Nanobody substitutions against a Bifidobacterium sterol carrier family protein

A glutamate on one strand of the target, a sterol carrier family protein from an unclassified Bifidobacterium, was hydrogen-bonded to both side-chain and backbone groups in the starting nanobody's CDR2. All structures and outcomes described here were computed predictions, and none was measured.

Target sequence: MAAIREQDISKGMAALDQWRKATEAHRGEPLEARLTFSPSGMPRNTWAMAVRYSLYLLENKAPGPGVEVRVAPWGAVKILDGPASDPHNLTPPDVIELEPDVWLRLACGLTKWSEEKDAGRISAIIGERDDLSALLPLD

Starting nanobody: EVQLVESGGGLVQPGRSLTLSCAASGFTVRTYFMGWYRQAPGKQRELVAAISLLMTYYADSVKGRFTISRDNAKNSIYLQMNSLRPEDTALYYCAAAEKFIDEPDYWGQGTQVTVSS

The two are predicted to dock like this:
């Protein structure tokens, strides 16, 4: 199960690049400004494609069935080693769920994992594998 | 075996309220993207509301009137529909998605909601 449909990869790449470019003017700002960055006027489809493509990059970087990373409403991926979870609830997965702007700030490197976590933005967690800092940012 | 069973549909007057229920079996609703879709005659099925571990989402046409909720102990989701309008008339479906809420993996059979004066 791919994080992004094959026909959407080029759109995803462009959408993530658009999101990344939006962060460039903000990289020198104080932490509070960076933690609240969310680009205005970006279409919902661009948000969706940026999320899906960034999750695709994450999957490629750390393949495996062990941890589900969810960025609702647009996407989810499984990463890292571990037992495969059964969607019919035989083995519940380890889960990390993030809001899209939180995830995309992290993926683009505008903020670090510890900064978002200290701000209370990384709290929807099931299981013990709850730190993706070594995998971020994504190229 | 995954099953989604909707209930609570009916005929109501405009301005009234209705609560839809969806009981799930074969998986845990907490761990899926869960949603309500609707399909009016001659139209495409559309997402109405969705619920995940952390967040809820609504179509613009229902924001402020409809509320999605989840009861993990009953393995169920609900749609509270207030201030109903004739344009809310549709067959309402419970749906579950592992990955893309806009393309659910599992569907219920649907429950009819009819709003007419």
């Amino acid at each position: 199960m791919a994080a992004i449909r094959e026909q959407d990869i080029s759109k995803g790449m462009a959408a993530l690049d658009q999101w990344r470019k939006a962060t460039e003017a903000h990289r020198g700002e104080p932490l509070e400004a960076r933690l609240t960055f969310s680009p205005s006027g970006m279409p919902r489809n661009t948000w969706a494609m940026a999320v899906r493509y960034s999750l695709y990059l994450l999957e490629n970087k750390a393949p495996g069935p062990g941890v589900e990373v969810r960025v609702a409403p647009w996407g989810a991926v499984k990463i890292l080693d571990g037992p495969a979870s059964d969607p019919h609830n035989l083995t519940p997965p380890d889960v990390i769920e993030l809001e899209p702007d939180v995830w995309l700030r992290l993926a683009c490197g505008l903020t670090k994992w510890s900064e978002e976590k200290d701000a209370g933005r990384i709290s929807a967690i099931i299981g013990e594998r709850d730190d993706l800092s070594a995998l971020l940012p994504l190229d | 075996e995954v099953q989604l069973v909707e209930s609570g549909g009916g005929l109501v007057q405009p301005g009234r309220s209705l609560t839809l229920s969806c009981a799930a079996s074969g998986f845990t609703v907490r761990t899926y993207f869960m949603g309500w879709y609707r399909q009016a005659p001659g139209k495409q099925r559309e997402l109405v509301a969705a619920i995940s571990l952390l967040m809820t989402y609504y179509a613009d046409s229902v924001k402020g009137r409809f509320t999605i909720s989840r009861d993990n102990a009953k393995n169920s989701i609900y749609l509270q529909m207030n201030s109903l309008r004739p344009e809310d008339t549709a067959l309402y479906y419970c749906a579950a998605a592992e990955k893309f809420i806009d393309e659910p993996d599992y569907w219920g059979q649907g429950t009819q909601v009819t709003v007419s004066s």

Numbering is sequential along each chain, with no antibody scheme. Each variant was made from the working design, the best so far, and compared with it.

The first variant changed Phe33 to Glu in CDR1 and Tyr57 to Phe in CDR2. Phe33 had rested on target Arg70, Ala72 and Ala76, while Tyr57 touched target Pro73 and hydrogen-bonded to the Ala72 backbone. The variant ranked worse. It had no reliable pose, perhaps because it put a charge on a largely nonpolar patch and removed a bonding hydroxyl.

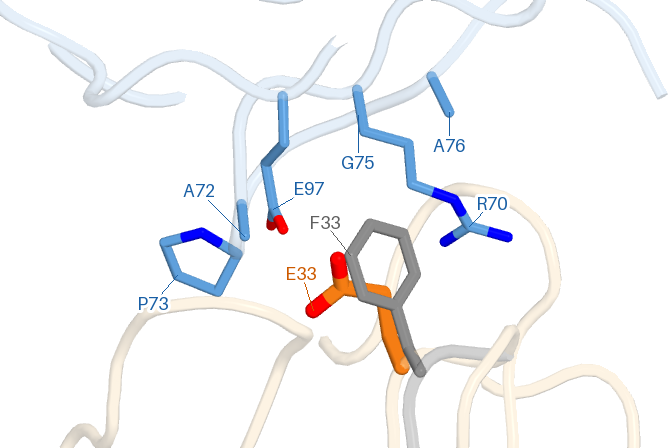
Phe33 to Glu, with the old side chain gray, the new one orange and target residues, including Arg70, Ala72 and Ala76, blue. Only one of the repeated predictions is pictured each time, with dashes for its possible hydrogen bonds; only those that persist from model to model count as bonds in the text.

Leu53 to Tyr in CDR2 came with Phe100 to Gly in CDR3. The leucine had touched target Val95 and Ile126, and the phenylalanine target Ala3, Arg5 and Arg52. The calculation favored the pair, and both were carried forward. Tyr53 kept the Ile126 contact and a backbone hydrogen bond to target Glu97. Gly100 only grazed the surface, but binder Lys99 gained a backbone bond with target Ala76, and binder Phe33 and Met55 reached target Pro73 and Ala72, respectively. Glycine may have let CDR3 settle closer, though neither substitution was tested alone.

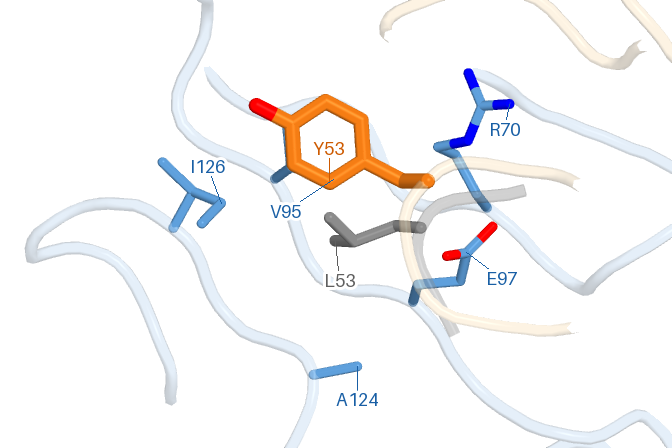
Leu53 to Tyr beside target Val95, Glu97 and Ile126.

Phe33 to Tyr was paired with Met55 to Lys in CDR2. Phe33 had covered the target patch of Arg70, Ala72, Pro73, Gly75 and Ala76, and Met55 lay against target Ala72, Glu97, Leu98 and Glu99. This variant ranked far worse and could not be placed with confidence. Both changes added polarity where close packing may have left little room for water.

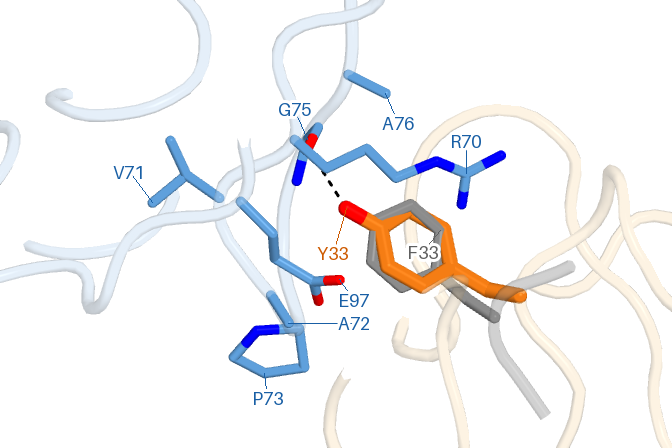
Phe33 to Tyr among target Arg70, Ala72, Pro73 and Ala76.

Asp102 to Arg altered a CDR3 residue that had formed a salt bridge with target Arg52 and touched target Trp74. It was strongly disfavored, and no dependable pose emerged. The likely cause was the replacement of an attractive charge with a bulkier, repulsive one beside Arg52.

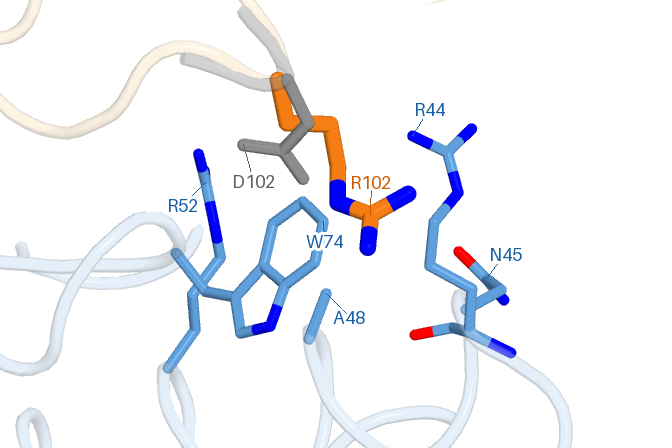
Asp102 to Arg, laid onto the earlier design's pose, near target Ala48, Arg52 and Trp74.

Another variant combined Tyr53 to Leu with Lys99 to Gly in CDR3. Tyr53 had contacted target Ile126, while Lys99 touched target Met1 and bonded to the target backbone at Ala76. The combination ranked worse. Leu53 lay against target Glu97, Ala124 and Ile126, but Gly99 scarcely reached Ala76, and binder Glu98 came near the like-charged target Glu68. A looser CDR3 may have contributed.

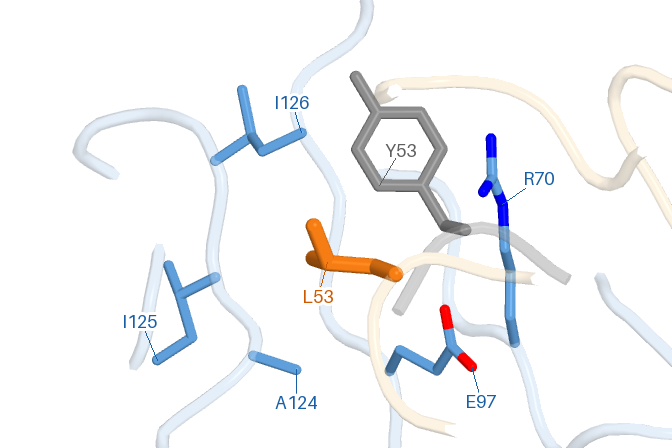
Tyr53 to Leu beside target Glu97, Ala124 and Ile126.

Tyr53 to Lys and Lys99 to Ala replaced the same side chains, which had met target Ile126 and Met1, respectively. The calculation disfavored this variant heavily and gave no trustworthy pose. A charge beside the nonpolar Ile126 and the shortening of residue 99 were both plausible costs.

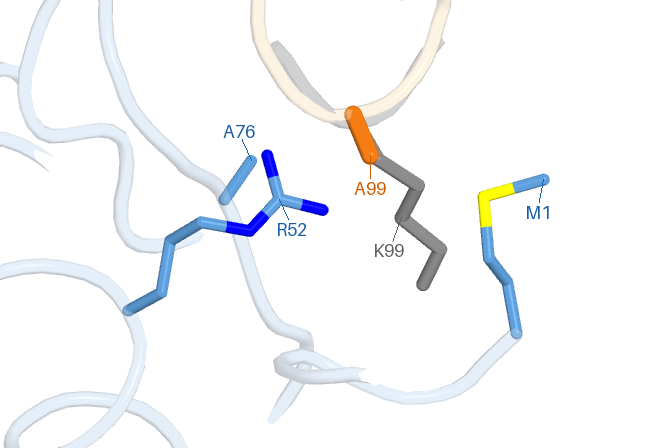
Lys99 to Ala with target Met1, Arg52 and Ala76.

Within CDR2, Tyr53 to His was joined by Met55 to Arg. The tyrosine had leaned on target Ile126, and the methionine on target Ala72 and Glu97 through Glu99. The result ranked far worse. Its placement was uncertain, but nearby glutamates were apparently not enough to make these more polar side chains suitable.

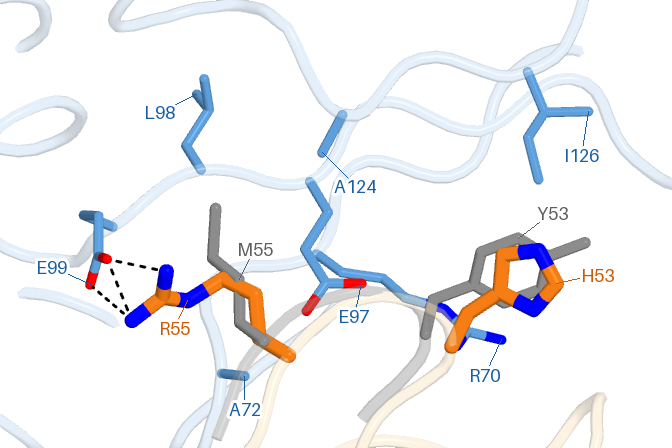
Met55 to Arg and Tyr53 to His near target Ala72, Glu97, Glu99 and Ile126.

Phe33 to Leu and Tyr53 to Leu exchanged the rings that had contacted the target's Arg70 to Ala76 patch and its Ile126. This pair was disfavored. Leu53 still reached Ile126 and bonded to target Glu97, whereas Leu33 retained only target Pro73. Poorer coverage of the patch was the probable cost.

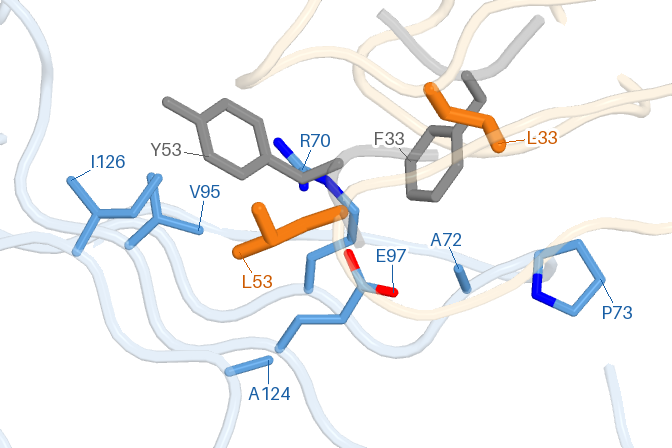
Tyr53 to Leu and Phe33 to Leu with target Arg70, Pro73, Glu97 and Ile126.

Leu54 to Tyr changed a CDR2 residue that had touched target Ala124 and bonded through its backbone to target Glu97. The variant ranked far better and became the working design. Tyr54 kept those contacts, reached target Ile126 and hydrogen-bonded to the backbone of target Ile125, while binder Ala50 met target Pro73. A better fit around Ile125 may have accounted for the gain.

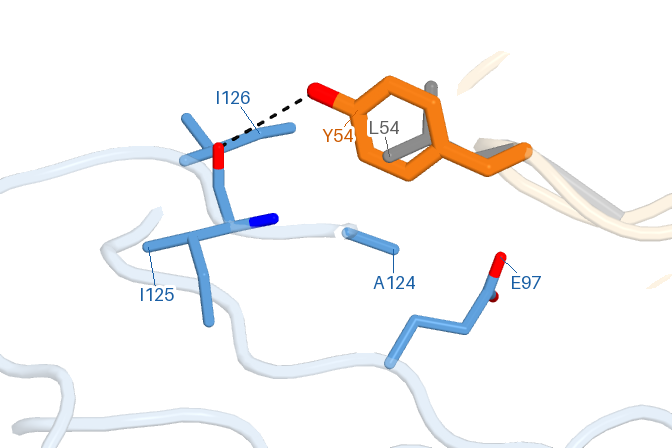
Leu54 to Tyr beside target Glu97, Ala124, Ile125 and Ile126.

Ala50 to Tyr and Ser52 to Glu enlarged small CDR2 residues. The alanine had touched target Pro73, and the serine had hydrogen-bonded to target Arg70 and Glu97. The variant was strongly disfavored and lacked a reliable pose. Crowding was a likely reason, possibly compounded by placing an acid next to Glu97.

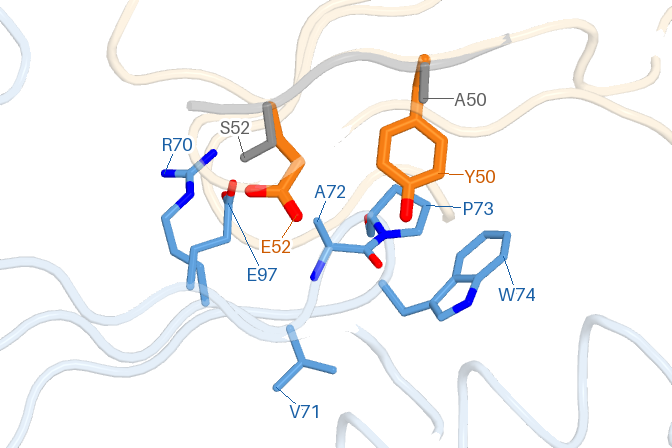
Ser52 to Glu and Ala50 to Tyr, laid onto the earlier design's pose, near target Arg70, Pro73 and Glu97.

Ser52 to Gly accompanied Tyr54 to Leu. The serine had bridged target Arg70 and Glu97, and the tyrosine lay along target Ala124 through Ile126. Together they ranked worse. Gly52 made only glancing contact, and Leu54 lost Ile125 and Ile126. Undoing the earlier gain at position 54 could have explained this, so the serine's share remained unclear.

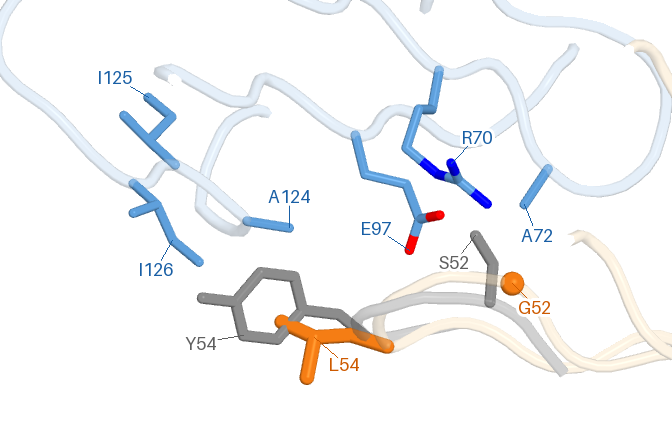
Tyr54 to Leu and Ser52 to Gly with target Arg70, Glu97 and Ile125.

In CDR1, Gly26 to Asn was combined with Phe33 to Asn. Gly26 had just brushed target His88, while Phe33 spanned the target's Arg70 to Ala76 patch. The calculation ranked this far worse. Asn26 found no lasting contact, and Asn33 hydrogen-bonded to Arg70, which seemed a poor exchange for the ring's packing.

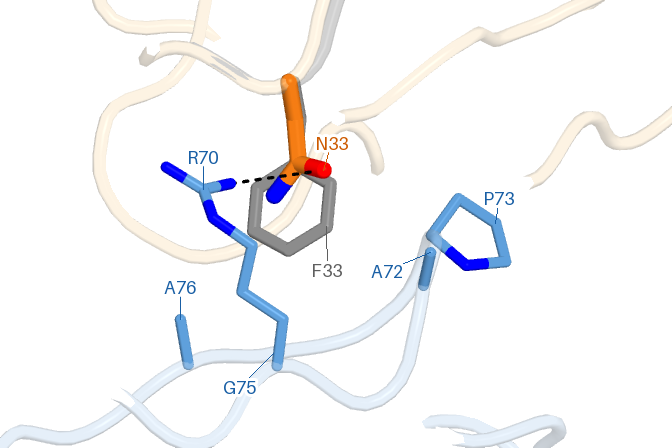
Phe33 to Asn among target Arg70, Ala72, Pro73 and Ala76.

Met55 to Ile came with Ile101 to Met in CDR3. Met55 had contacted target Ala72 and Glu97 through Glu99, and Ile101 had both packing and a backbone bond with target Pro73. The pair ranked better and entered the working design. Both new residues kept the same partners, and binder Ala50 lost its touch on Pro73, so the contacts did not explain the gain.

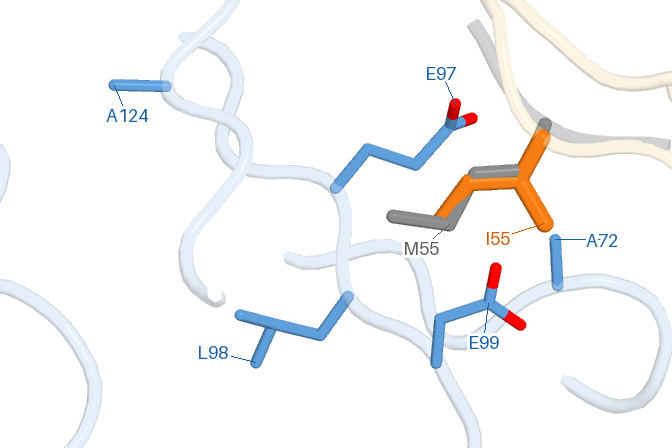
Met55 to Ile beside target Ala72, Glu97, Leu98 and Glu99.

Ile55 to Arg was tried with Asp102 to Met. Ile55 had sat against target Leu98 and its neighbors, while Asp102 touched target Ala48 and paired with target Arg52. This variant was heavily disfavored. Arg55 gained a salt bridge to target Glu99 but lost Leu98, and Met102 lay against target Ala48, Met49, Arg52 and Trp74. These contacts apparently could not make up for the lost Arg52 salt bridge, the altered packing at position 55, or both.

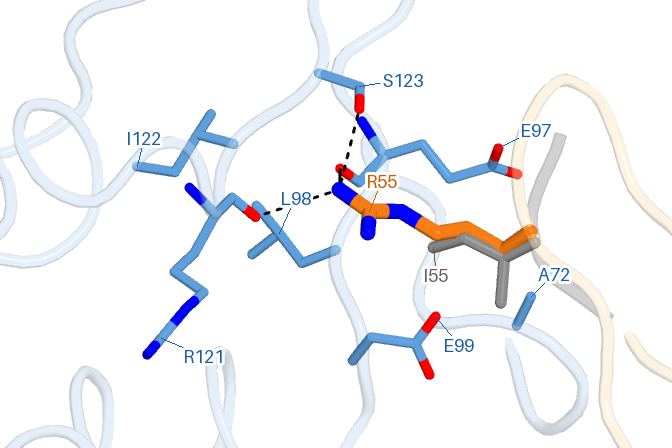
Ile55 to Arg near target Ala72, Glu97, Leu98 and Glu99.

Tyr54 to Val replaced a residue whose only steady contact in this working design was its backbone bond to target Glu97. The ranking was about the same, and tyrosine stayed. Val54 kept the bond and touched target Ile125. This suggested that neither the ring nor its hydroxyl was essential, and left tyrosine's earlier advantage over leucine only partly explained.

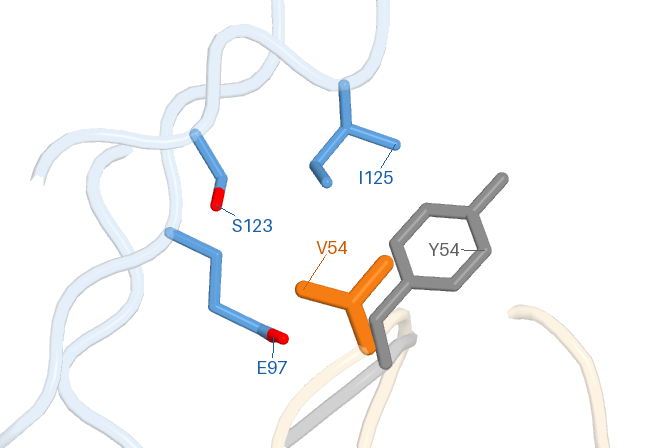
Tyr54 to Val with target Glu97, Ser123 and Ile125.

Phe33 to Thr was paired with Glu103 to Trp in CDR3. Phe33 had covered the patch around target Ala72, and Glu103 formed salt bridges with target Arg5 and Arg52, close to target Asp8. The variant ranked far worse. Thr33 bonded to target Arg70 and touched target Pro73, while Trp103 rested on Arg5 and Arg52 without balancing their charge. Either loss, of packing or of charge pairing, could have mattered.

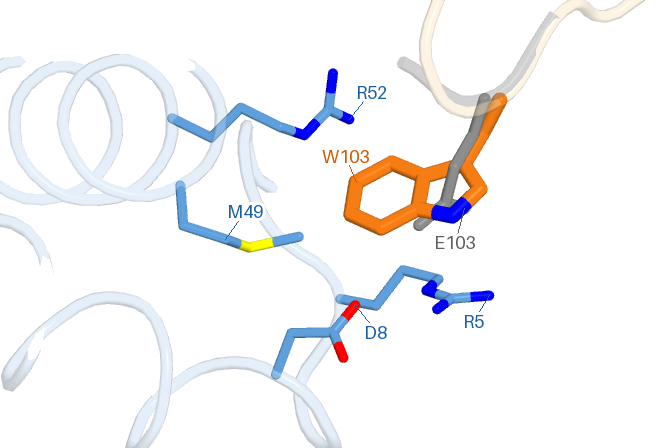
Glu103 to Trp near target Arg5, Asp8, Met49 and Arg52.

Phe33 to Leu was also made alone, at the ring that touched target Arg70, Ala72, Pro73, Gly75 and Ala76. The calculation disfavored it. Leu33 again kept only Pro73, although contacts appeared elsewhere, including a hydrogen bond from binder Tyr53 to target Glu68. Nonpolar character seemed insufficient without the breadth of the ring.

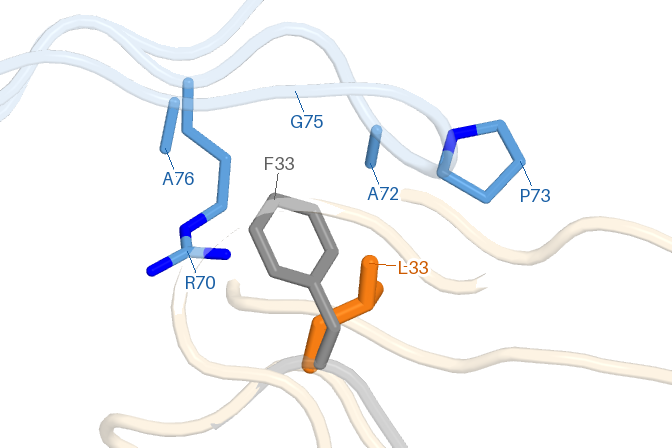
Phe33 to Leu among target Arg70, Ala72, Pro73, Gly75 and Ala76.

The best design overall carried Leu53 to Tyr, Leu54 to Tyr, Met55 to Ile, Phe100 to Gly and Ile101 to Met. It ranked far better than the start, and its interface was predicted with confidence.

Final nanobody: EVQLVESGGGLVQPGRSLTLSCAASGFTVRTYFMGWYRQAPGKQRELVAAISYYITYYADSVKGRFTISRDNAKNSIYLQMNSLRPEDTALYYCAAAEKGMDEPDYWGQGTQVTVSS

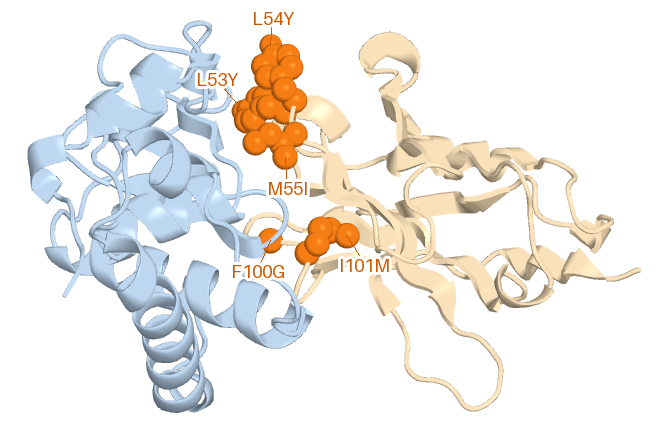
The whole final complex, with the target pale blue, the binder pale orange and side chains that differ from the start as orange spheres.

The predictions favored a binder with phenylalanine at position 33, covering the target's Arg70 to Ala76 patch, and a CDR2 whose backbone at positions 53 to 55 bonded to target Glu97. The preferred CDR2 had a small hydrogen-bonding serine at 52, tyrosine at 53, tyrosine or valine at 54 and a nonpolar isoleucine at 55. In CDR3, the favored design had Lys99 and Met101, on either side of Gly100, bonded to the target backbone, with acids at 102 and 103 facing target Arg52 and Arg5.

Single substitutions argued against leucine at binder positions 33 and 54, and against arginine at 102. With less certainty, because the changes came in pairs, the predictions also disfavored polar residues at 33, bulk at 50 and 52, positive charge at 53 or 55, a shortened side chain at 99 and nonpolar replacements for the acids at 102 and 103.